# Side-chain changes in a minibinder for acyl-coenzyme A thioesterase 13

Target, acyl-coenzyme A thioesterase 13 from Poales (possibly one domain of the protein): MSTESDPKRWLESVSSRYDRDGRDPKGMAQAAWQGSRFGPLFLYGLHVSSVSHGRAHCSIRVPPHLTDMEGNWQPGPIATLIDLVAAAAIMSCEDTIKVTVDLDISFFSPAKIGEEVEIEAHVLQNKGRLTGVMVEIRKKGDRSLVAVGREWMTSSSARPFESKL

Starting binder, 73 residues: HTRVIKNDDFTVVVDTDDDDDDEDSLIIAVPRRSGGALALLHYLERELNLRPDHLRLRHDDDGRAIIYVTVRR

The predicted pose of the binder on its target:
Amino acid sequence: MSTESDPKRWLESVSSRYDRDGRDPKGMAQAAWQGSRFGPLFLYGLHVSSVSHGRAHCSIRVPPHLTDMEGNWQPGPIATLIDLVAAAAIMSCEDTIKVTVDLDISFFSPAKIGEEVEIEAHVLQNKGRLTGVMVEIRKKGDRSLVAVGREWMTSSSARPFESKL
Amino acid sequence: HTRVIKNDDFTVVVDTDDDDDDEDSLIIAVPRRSGGALALLHYLERELNLRPDHLRLRHDDDGRAIIYVTVRR
């Protein structure tokens, strides 16, 4: 009945497939174009606090390998994290395969190397086969907003669509 | 003014608005999953030192992932 432990374990399994240093071997970047290896790379060090009842709460410390030349956490990893945490939130209250229809992200304050952020997702609404999710990322210290994402995902029961990862 | 870089693996479009010089856009399309598009964005941001305000990701009818990125100066 509850999907809490399954979606949380799923998200943890994605984040734990890489070694703890989060390094990207050169071959991994090339393979990522042809496969679904990006989640482990982008989610290294993700701590999942809870995933239940259409909500997910996670935290991560910005790793150096995912920052720009000024030490700011890059948008690709941020968008990937938003998408995966949103999916986990949906999985905690729905039992269907979901694919992204639309993802919209606004970026605010950058997060730097070593800063810890909290990621909070919650399901906003179901509309037929569509599920809307809001995700916020805030710095753990001063709670300043790093990014806000809104995502619509759909069930693909008639023709399953392979996960974006 | 539009510049297009494409091959079998991706299409990148850089669109500079000559009438609004505080905004540029970057469009990334790959023939496969959005995970590939997000990885390419990660690579391009490192190479181009991008600092986007906004990102939109959609899938087209062929299942290609398309990311639109707005960068303000």

The target site combines a helix carrying P75, G76, P77, A79, T80 and D83, a strand running from T100 to F107, and loop residues including F42, H65 to M69 and Q74. The binder lays its helix 1 against the target helix and loops, while its strand 4 pairs with the target strand through backbone hydrogen bonds.

None of these binders has been made or assayed, and all structures and binding effects are computed. Each variant mutates the running best, initially the starting binder, and is compared with it.

## Helix 1 and its flanking loops

The first variant combines L41K and N49R. Binder L41, in helix 1, rests against target G76, and loop residue N49 grazes target D68 and M69. Relative to the running best, the pair greatly weakens the predicted association and is discarded. No reliable binding arrangement emerges. A lysine may be hard to accommodate against the target helix, although N49R could also contribute.

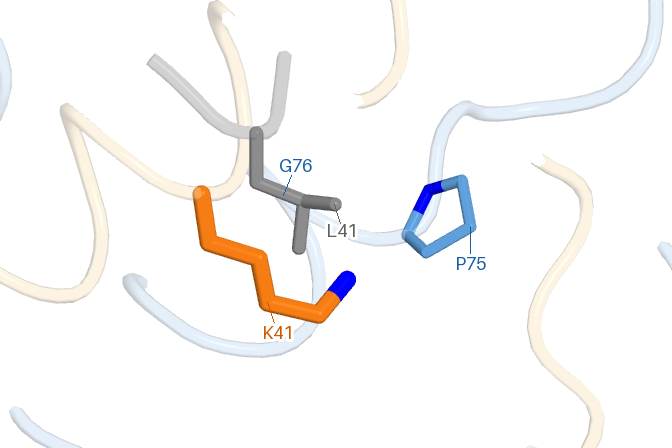
L41K near target P75 and G76, with the old side chain gray, the new one orange and target residues blue. The close-ups each come from a single predicted structure, whose polar contacts are dashed; some don't hold up in repeat predictions, and the text doesn't count them.

F10S changes a strand 2 residue with no lasting target contact, and A39L enlarges a helix 1 alanine that touches target F38. Incorporating both is expected to leave affinity about the same, and neither is kept. The leucine additionally reaches target A32 and W33, while the serine stays out of contact, so broader contact need not bring a net gain.

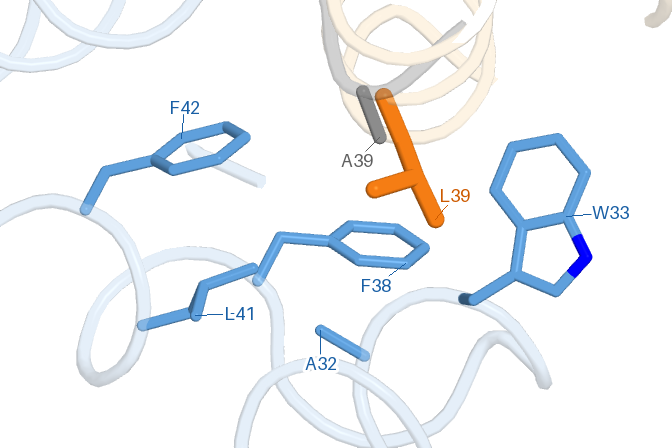
A39L with target A32, W33 and F38.

R33T and P52V alter two binder loops. R33 skims target Q34, G35 and S36, and P52 sits against target P75 and F107. With these mutations introduced, predicted affinity rises, and the variant becomes the running best. T33 has no persistent contact, V52 keeps the proline's partners, and binder R46 gains hydrogen bonds to target Q74 and the T67 backbone. Valine may suit this nonpolar patch while freeing the backbone, but the two mutations are not separated.

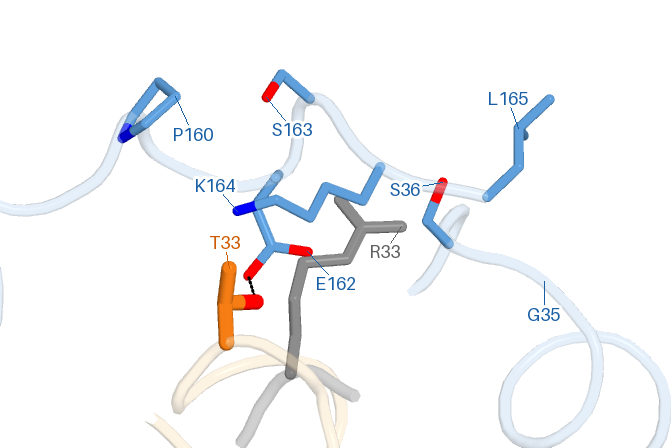
R33T with target G35, S36 and nearby C-terminal residues.

L38F is next paired with L41K. In helix 1, L38 lies against target A79 and T80, and L41 now only brushes target G76. Predicted binding gets much worse, and the pair is dropped. Again the binder has no dependable placement, which casts suspicion on the shared lysine.

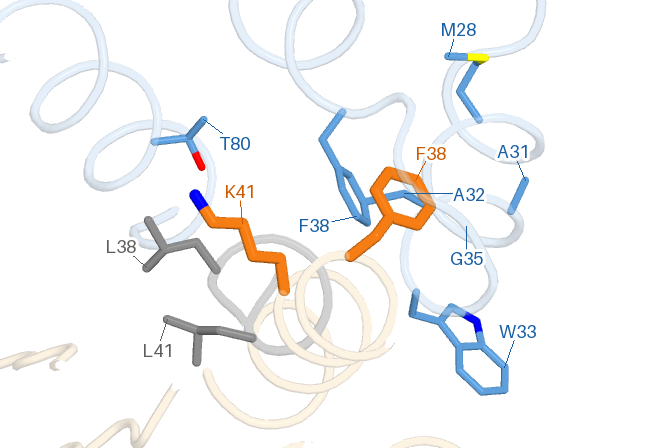
L38F and L41K in superimposed designs, with target W33, F38 and T80.

L38F alone replaces the leucine that meets target A79 and T80. Relative to the running best, it weakens the modelled association and is not retained. The phenylalanine keeps both partners, but the binder shifts and its R46 loses the hydrogen bond to target Q74, suggesting that the ring fits awkwardly in this background. The milder loss also implicates L41K in the previous result.

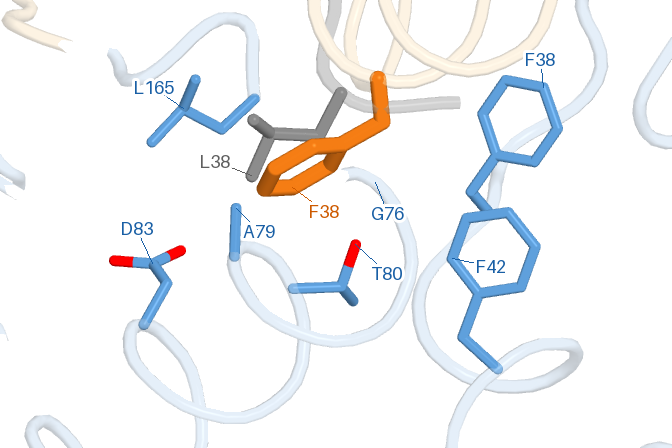
L38F with target G76, A79, T80 and D83.

G36D adds a side chain near the start of helix 1, where the glycine has only marginal contact with target F38. Incorporating it is predicted to boost affinity, and it is carried forward. The aspartate touches target S36, while binder A39 loses contact with target F42. Aspartate often stabilizes the first turn of a helix, which may matter more than the modest new contact.

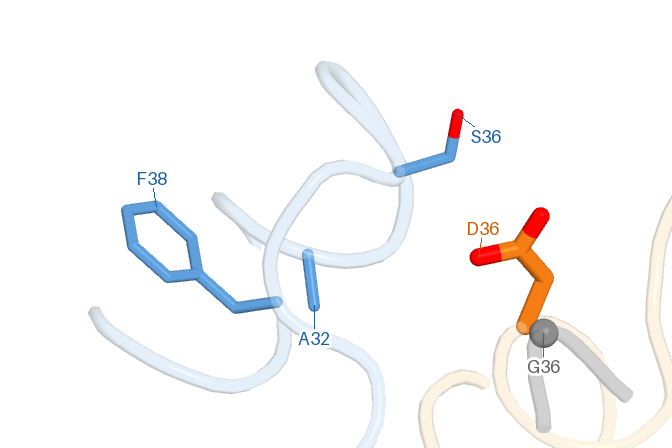
G36D with target A32, S36 and F38.

R32W and R46P replace two binder arginines. Loop residue R32 hydrogen-bonds to target S36, and R46 in helix 1 bonds to target Q74 and the backbone of H65 and T67. With both introduced, computed affinity falls sharply, and the running best stands. The binder moves, its W32 meets target W33, and its P46 scarcely reaches target Q74. The lost arginine hydrogen bonds and a helix-distorting proline are both plausible causes.

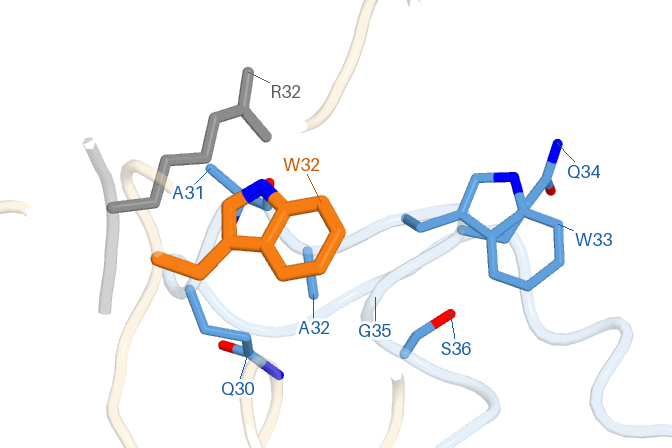
R32W with target W33, Q34, G35 and S36.

## Polar contacts of helix 1 and strand 4

E45D shortens a helix 1 glutamate that contacts target Q74 and P75 and hydrogen-bonds to the G76 backbone. The accompanying R56Y replaces a strand 4 arginine that lies across target D102 and D104, forming a salt bridge with D102. For this pair, predicted binding gets better, and both are adopted. Binder D45 hydrogen-bonds to target Q74 and still touches P75. Binder Y56 covers both target aspartates and hydrogen-bonds to D102. The salt bridge thus appears dispensable, although either mutation could supply the gain.

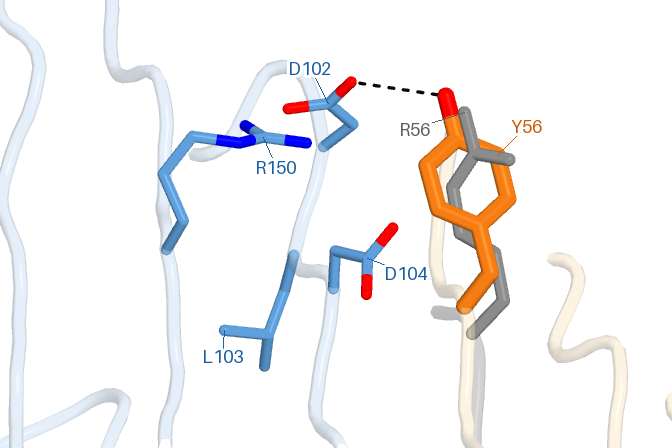
R56Y with target D102, L103 and D104.

H42R changes the helix 1 histidine nestled among target F42, Q74 and P77, while Y56F removes the hydroxyl that bonds to target D102. Relative to the running best, they weaken the predicted association severely and are set aside. Binder R42 adds hydrogen bonds to target Q74 and the H65 backbone, but the binder shifts and its R46 loses the bond to Q74. Binder F56 covers the aspartates without bonding to them. The lost hydroxyl, a charge in a partly nonpolar pocket, or both may be responsible.

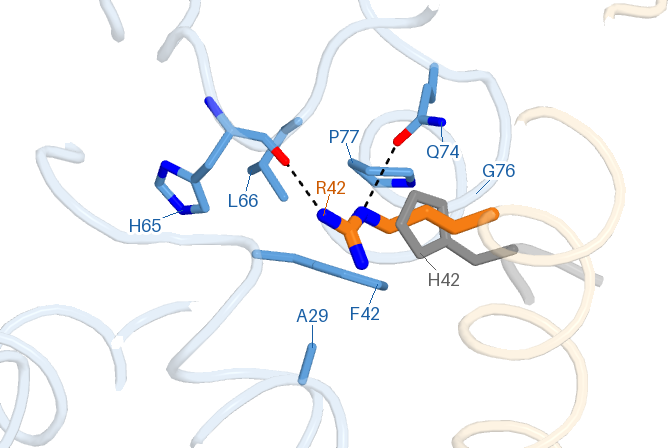
H42R with target F42, H65, L66, Q74 and P77.

D36S and R51M each remove a binder charge. D36 lightly touches target S36, and loop residue R51 forms a salt bridge with target E70. Incorporating them is expected to reduce affinity, so both are left out. The serine only grazes target A32, G35 and F38, and the methionine makes no consistent contact. The missing salt bridge offers one explanation, and the missing aspartate another.

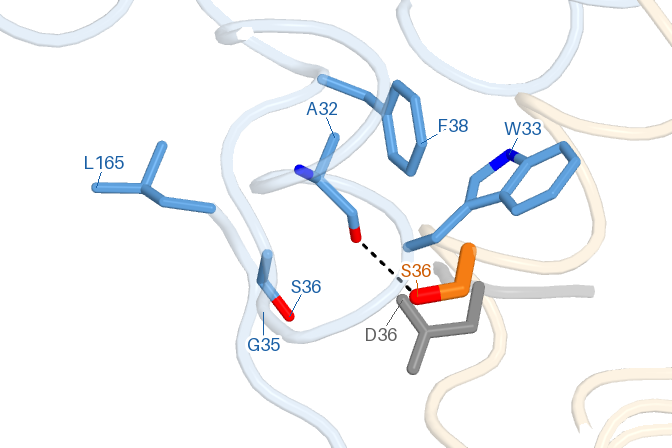
D36S with target A32, G35, S36 and F38.

D36N neutralizes the same aspartate beside target S36, and H59L replaces a strand 4 histidine that hydrogen-bonds to the backbone of target T100. With these introduced, modelled affinity falls, and the running best is unchanged. Binder N36 skims target A32 and W33, and L59 makes a backbone hydrogen bond with target V101. Both neutral replacements of D36 accompany losses, consistent with a useful charge, though neither is tested alone.

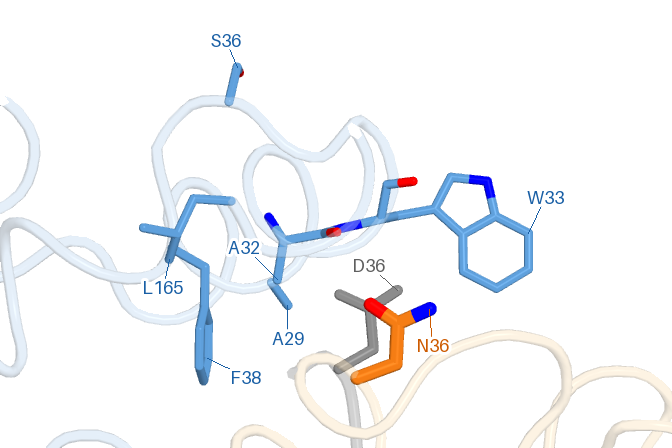
D36N with target A32, W33 and S36.

H42Y places a larger ring where the histidine meets target F42, Q74 and P77. Predicted binding stays about where it was, and the histidine is retained. The tyrosine adds contact with target L66 and hydrogen bonds to Q74 and the H65 backbone, while binder H59 loses its bond to target T100. The pocket seems to tolerate either ring.

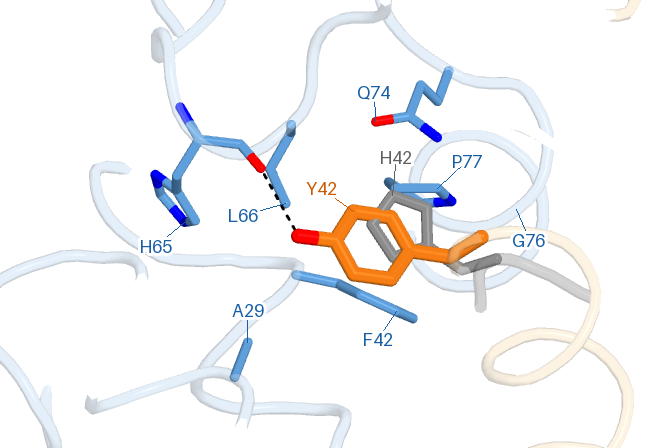
H42Y with target F42, H65, L66, Q74 and P77.

R46K changes the arginine bonded to target Q74 and the T67 backbone. D53F, in the same variant, changes a strand 4 residue whose backbone pairs with target F107. Relative to the running best, they do not appreciably alter the predicted association and are not adopted. The lysine keeps the arginine's bonds and adds the target H65 backbone, while the phenylalanine preserves the strand pairing. The tolerance probably arises because lysine is also a long hydrogen-bond donor and position 53 binds through its main chain.

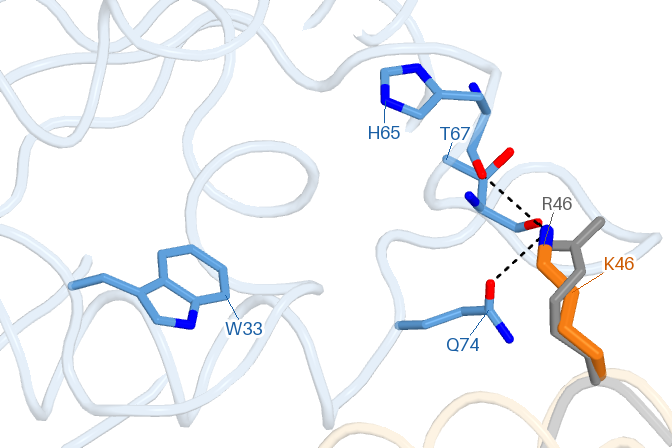
R46K with target H65, T67 and Q74.

## The face between the target helix and strand

L55F and L57F enlarge two strand 4 leucines. L55 contacts target I105 through both side chain and backbone, and the L57 backbone pairs with target L103. Incorporating both is predicted to reduce affinity greatly, and they are discarded. The backbone bonds persist, F55 additionally touches target L103, and F57 touches target T100 and L103, but binder H59 loses its bond to T100. The rings may crowd this face, although the contacts do not explain so large a loss.

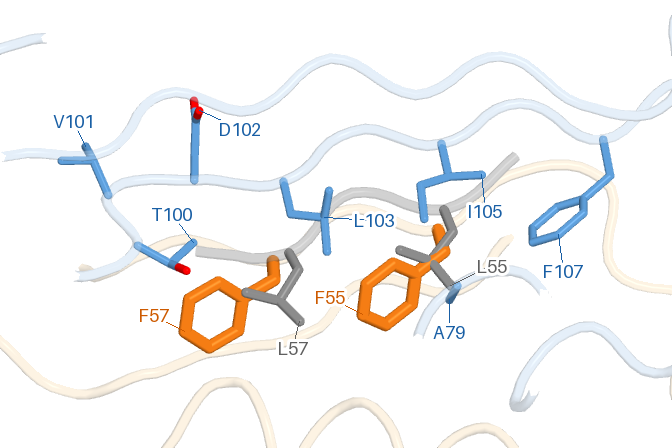
L55F and L57F with target T100, L103 and I105.

D20G alters a loop residue with no sustained target contact, and L38F again replaces the leucine against target A79 and T80. With the pair introduced, predicted affinity rises, giving a new running best. G20 remains out of contact, while binder F38 extends to target D83. Binder L41 and L57 also settle against target P75 and L103, respectively. Since L38F alone was unfavorable earlier, the gain may reflect D20G or a better fit for the ring after G36D, E45D and R56Y.

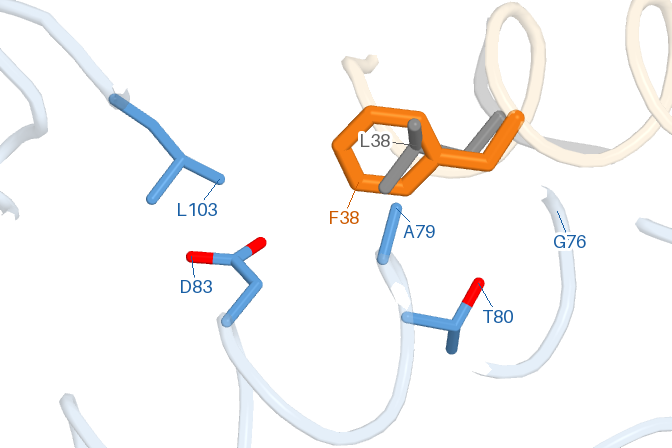
L38F in superimposed designs, with target A79, T80, D83 and L103.

L55A trims the leucine that lies against target I105. Computed binding gets worse, so the leucine stays. The alanine keeps the backbone bond but loses the side-chain contact, the binder shifts, and its F38 touches target L103 in place of L57. Together with the phenylalanine pair, this suggests a preference for a medium-sized nonpolar side chain.

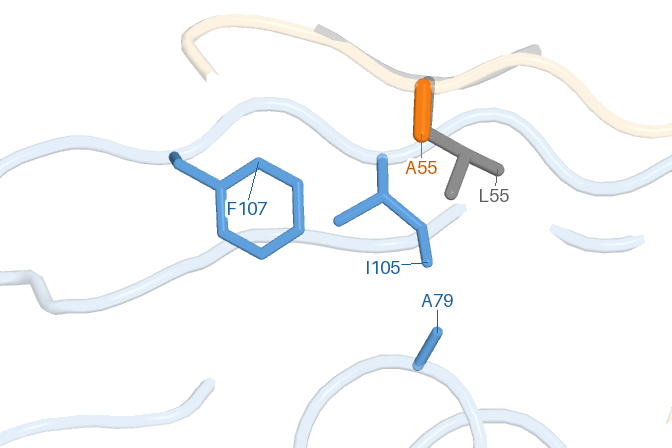
L55A with target A79, I105 and F107.

H42Y returns alongside H59R. Binder H42 now contacts target F42, L66, Q74 and P77, and H59 only brushes target T100 and V101. Relative to the running best, the pair weakens the predicted association and is dropped. The tyrosine makes its earlier hydrogen bonds and the arginine bonds to the target T100 backbone, but binder D45 and L57 lose contact with target P75 and L103. The earlier neutrality of H42Y points toward H59R, though the background has changed.

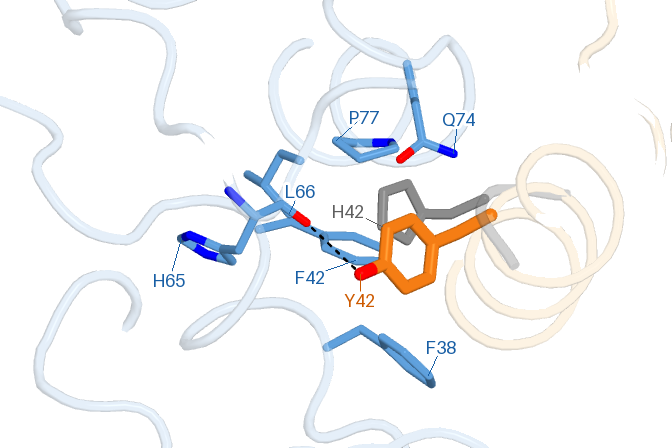
H42Y in superimposed designs, with target F42, H65, L66, Q74 and P77.

E47T changes a helix 1 residue without a stable target contact, and V52W enlarges the valine against target P75 and F107. Incorporating them is expected to reduce affinity substantially, and neither is kept. T47 stays out of contact and W52 retains the valine's partners, but the binder shifts, and its L41 and L57 disengage from target P75 and L103. The tryptophan may be too bulky, while threonine could also destabilize the helix.

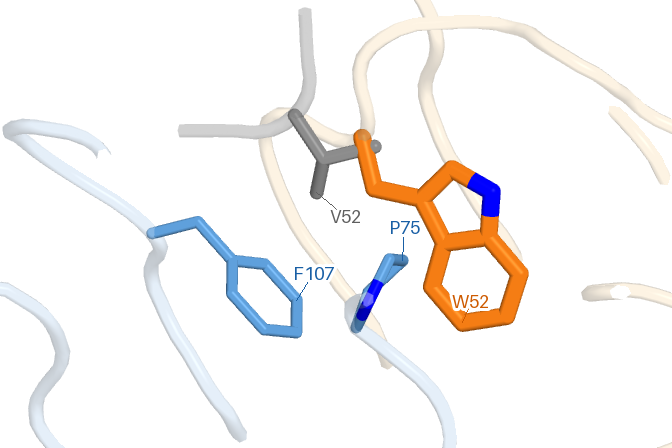
V52W with target P75 and F107.

## The resulting interface

The best design carries D20G, R33T, G36D, L38F, E45D, P52V and R56Y. Its interface is modelled with confidence, and its predicted binding is far better than that of the starting binder.

Final binder: HTRVIKNDDFTVVVDTDDDGDDEDSLIIAVPRTSGDAFALLHYLDRELNLRVDHLYLRHDDDGRAIIYVTVRR

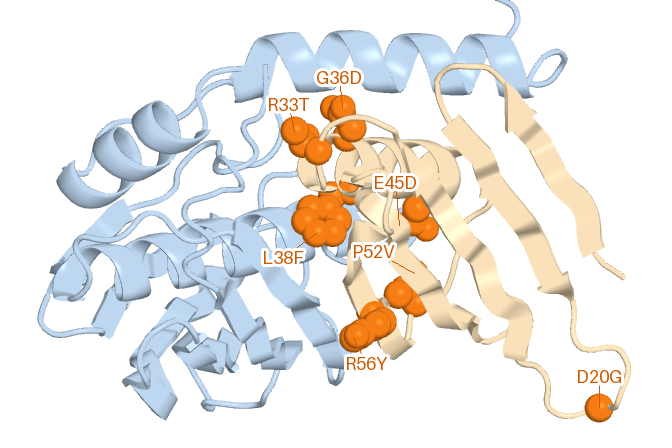
The final complex, with the target pale blue, the binder pale orange and side chains that differ from the start as orange spheres.

The predictions favor a binder whose residues 53, 55 and 57 pair through their backbones with target F107, I105 and L103. Leucines at 55 and 57 and a compact nonpolar residue at 52, against target P75 and F107, suit this face. On the strand's other side, binder H54 and Y56 offer hydrogen-bonding rings to target D104 and D102.

Along helix 1, the models favor a nonpolar residue at 38 over target A79 and T80, with the choice of leucine or phenylalanine depending on context. They also favor leucine at 41, histidine or a similarly tolerated tyrosine at 42, and aspartate at 36. Binder D45 and a long basic residue at 46 provide hydrogen bonds to target Q74 and the neighboring loop backbone, while binder S34 bonds to target D83. The salt bridge from binder R51 to target E70 may also be worth preserving.

The clearest changes to avoid are lysine at 41 and alanine at 55. Proline at 46, arginine at 42, loss of the Y56 hydroxyl, replacement of H59 and large rings at 52, 55 or 57 are also suspect, although each is seen only in combination. Throughout, the predictions favor side chains that preserve the seating of both helix and strand over those that merely add contacts.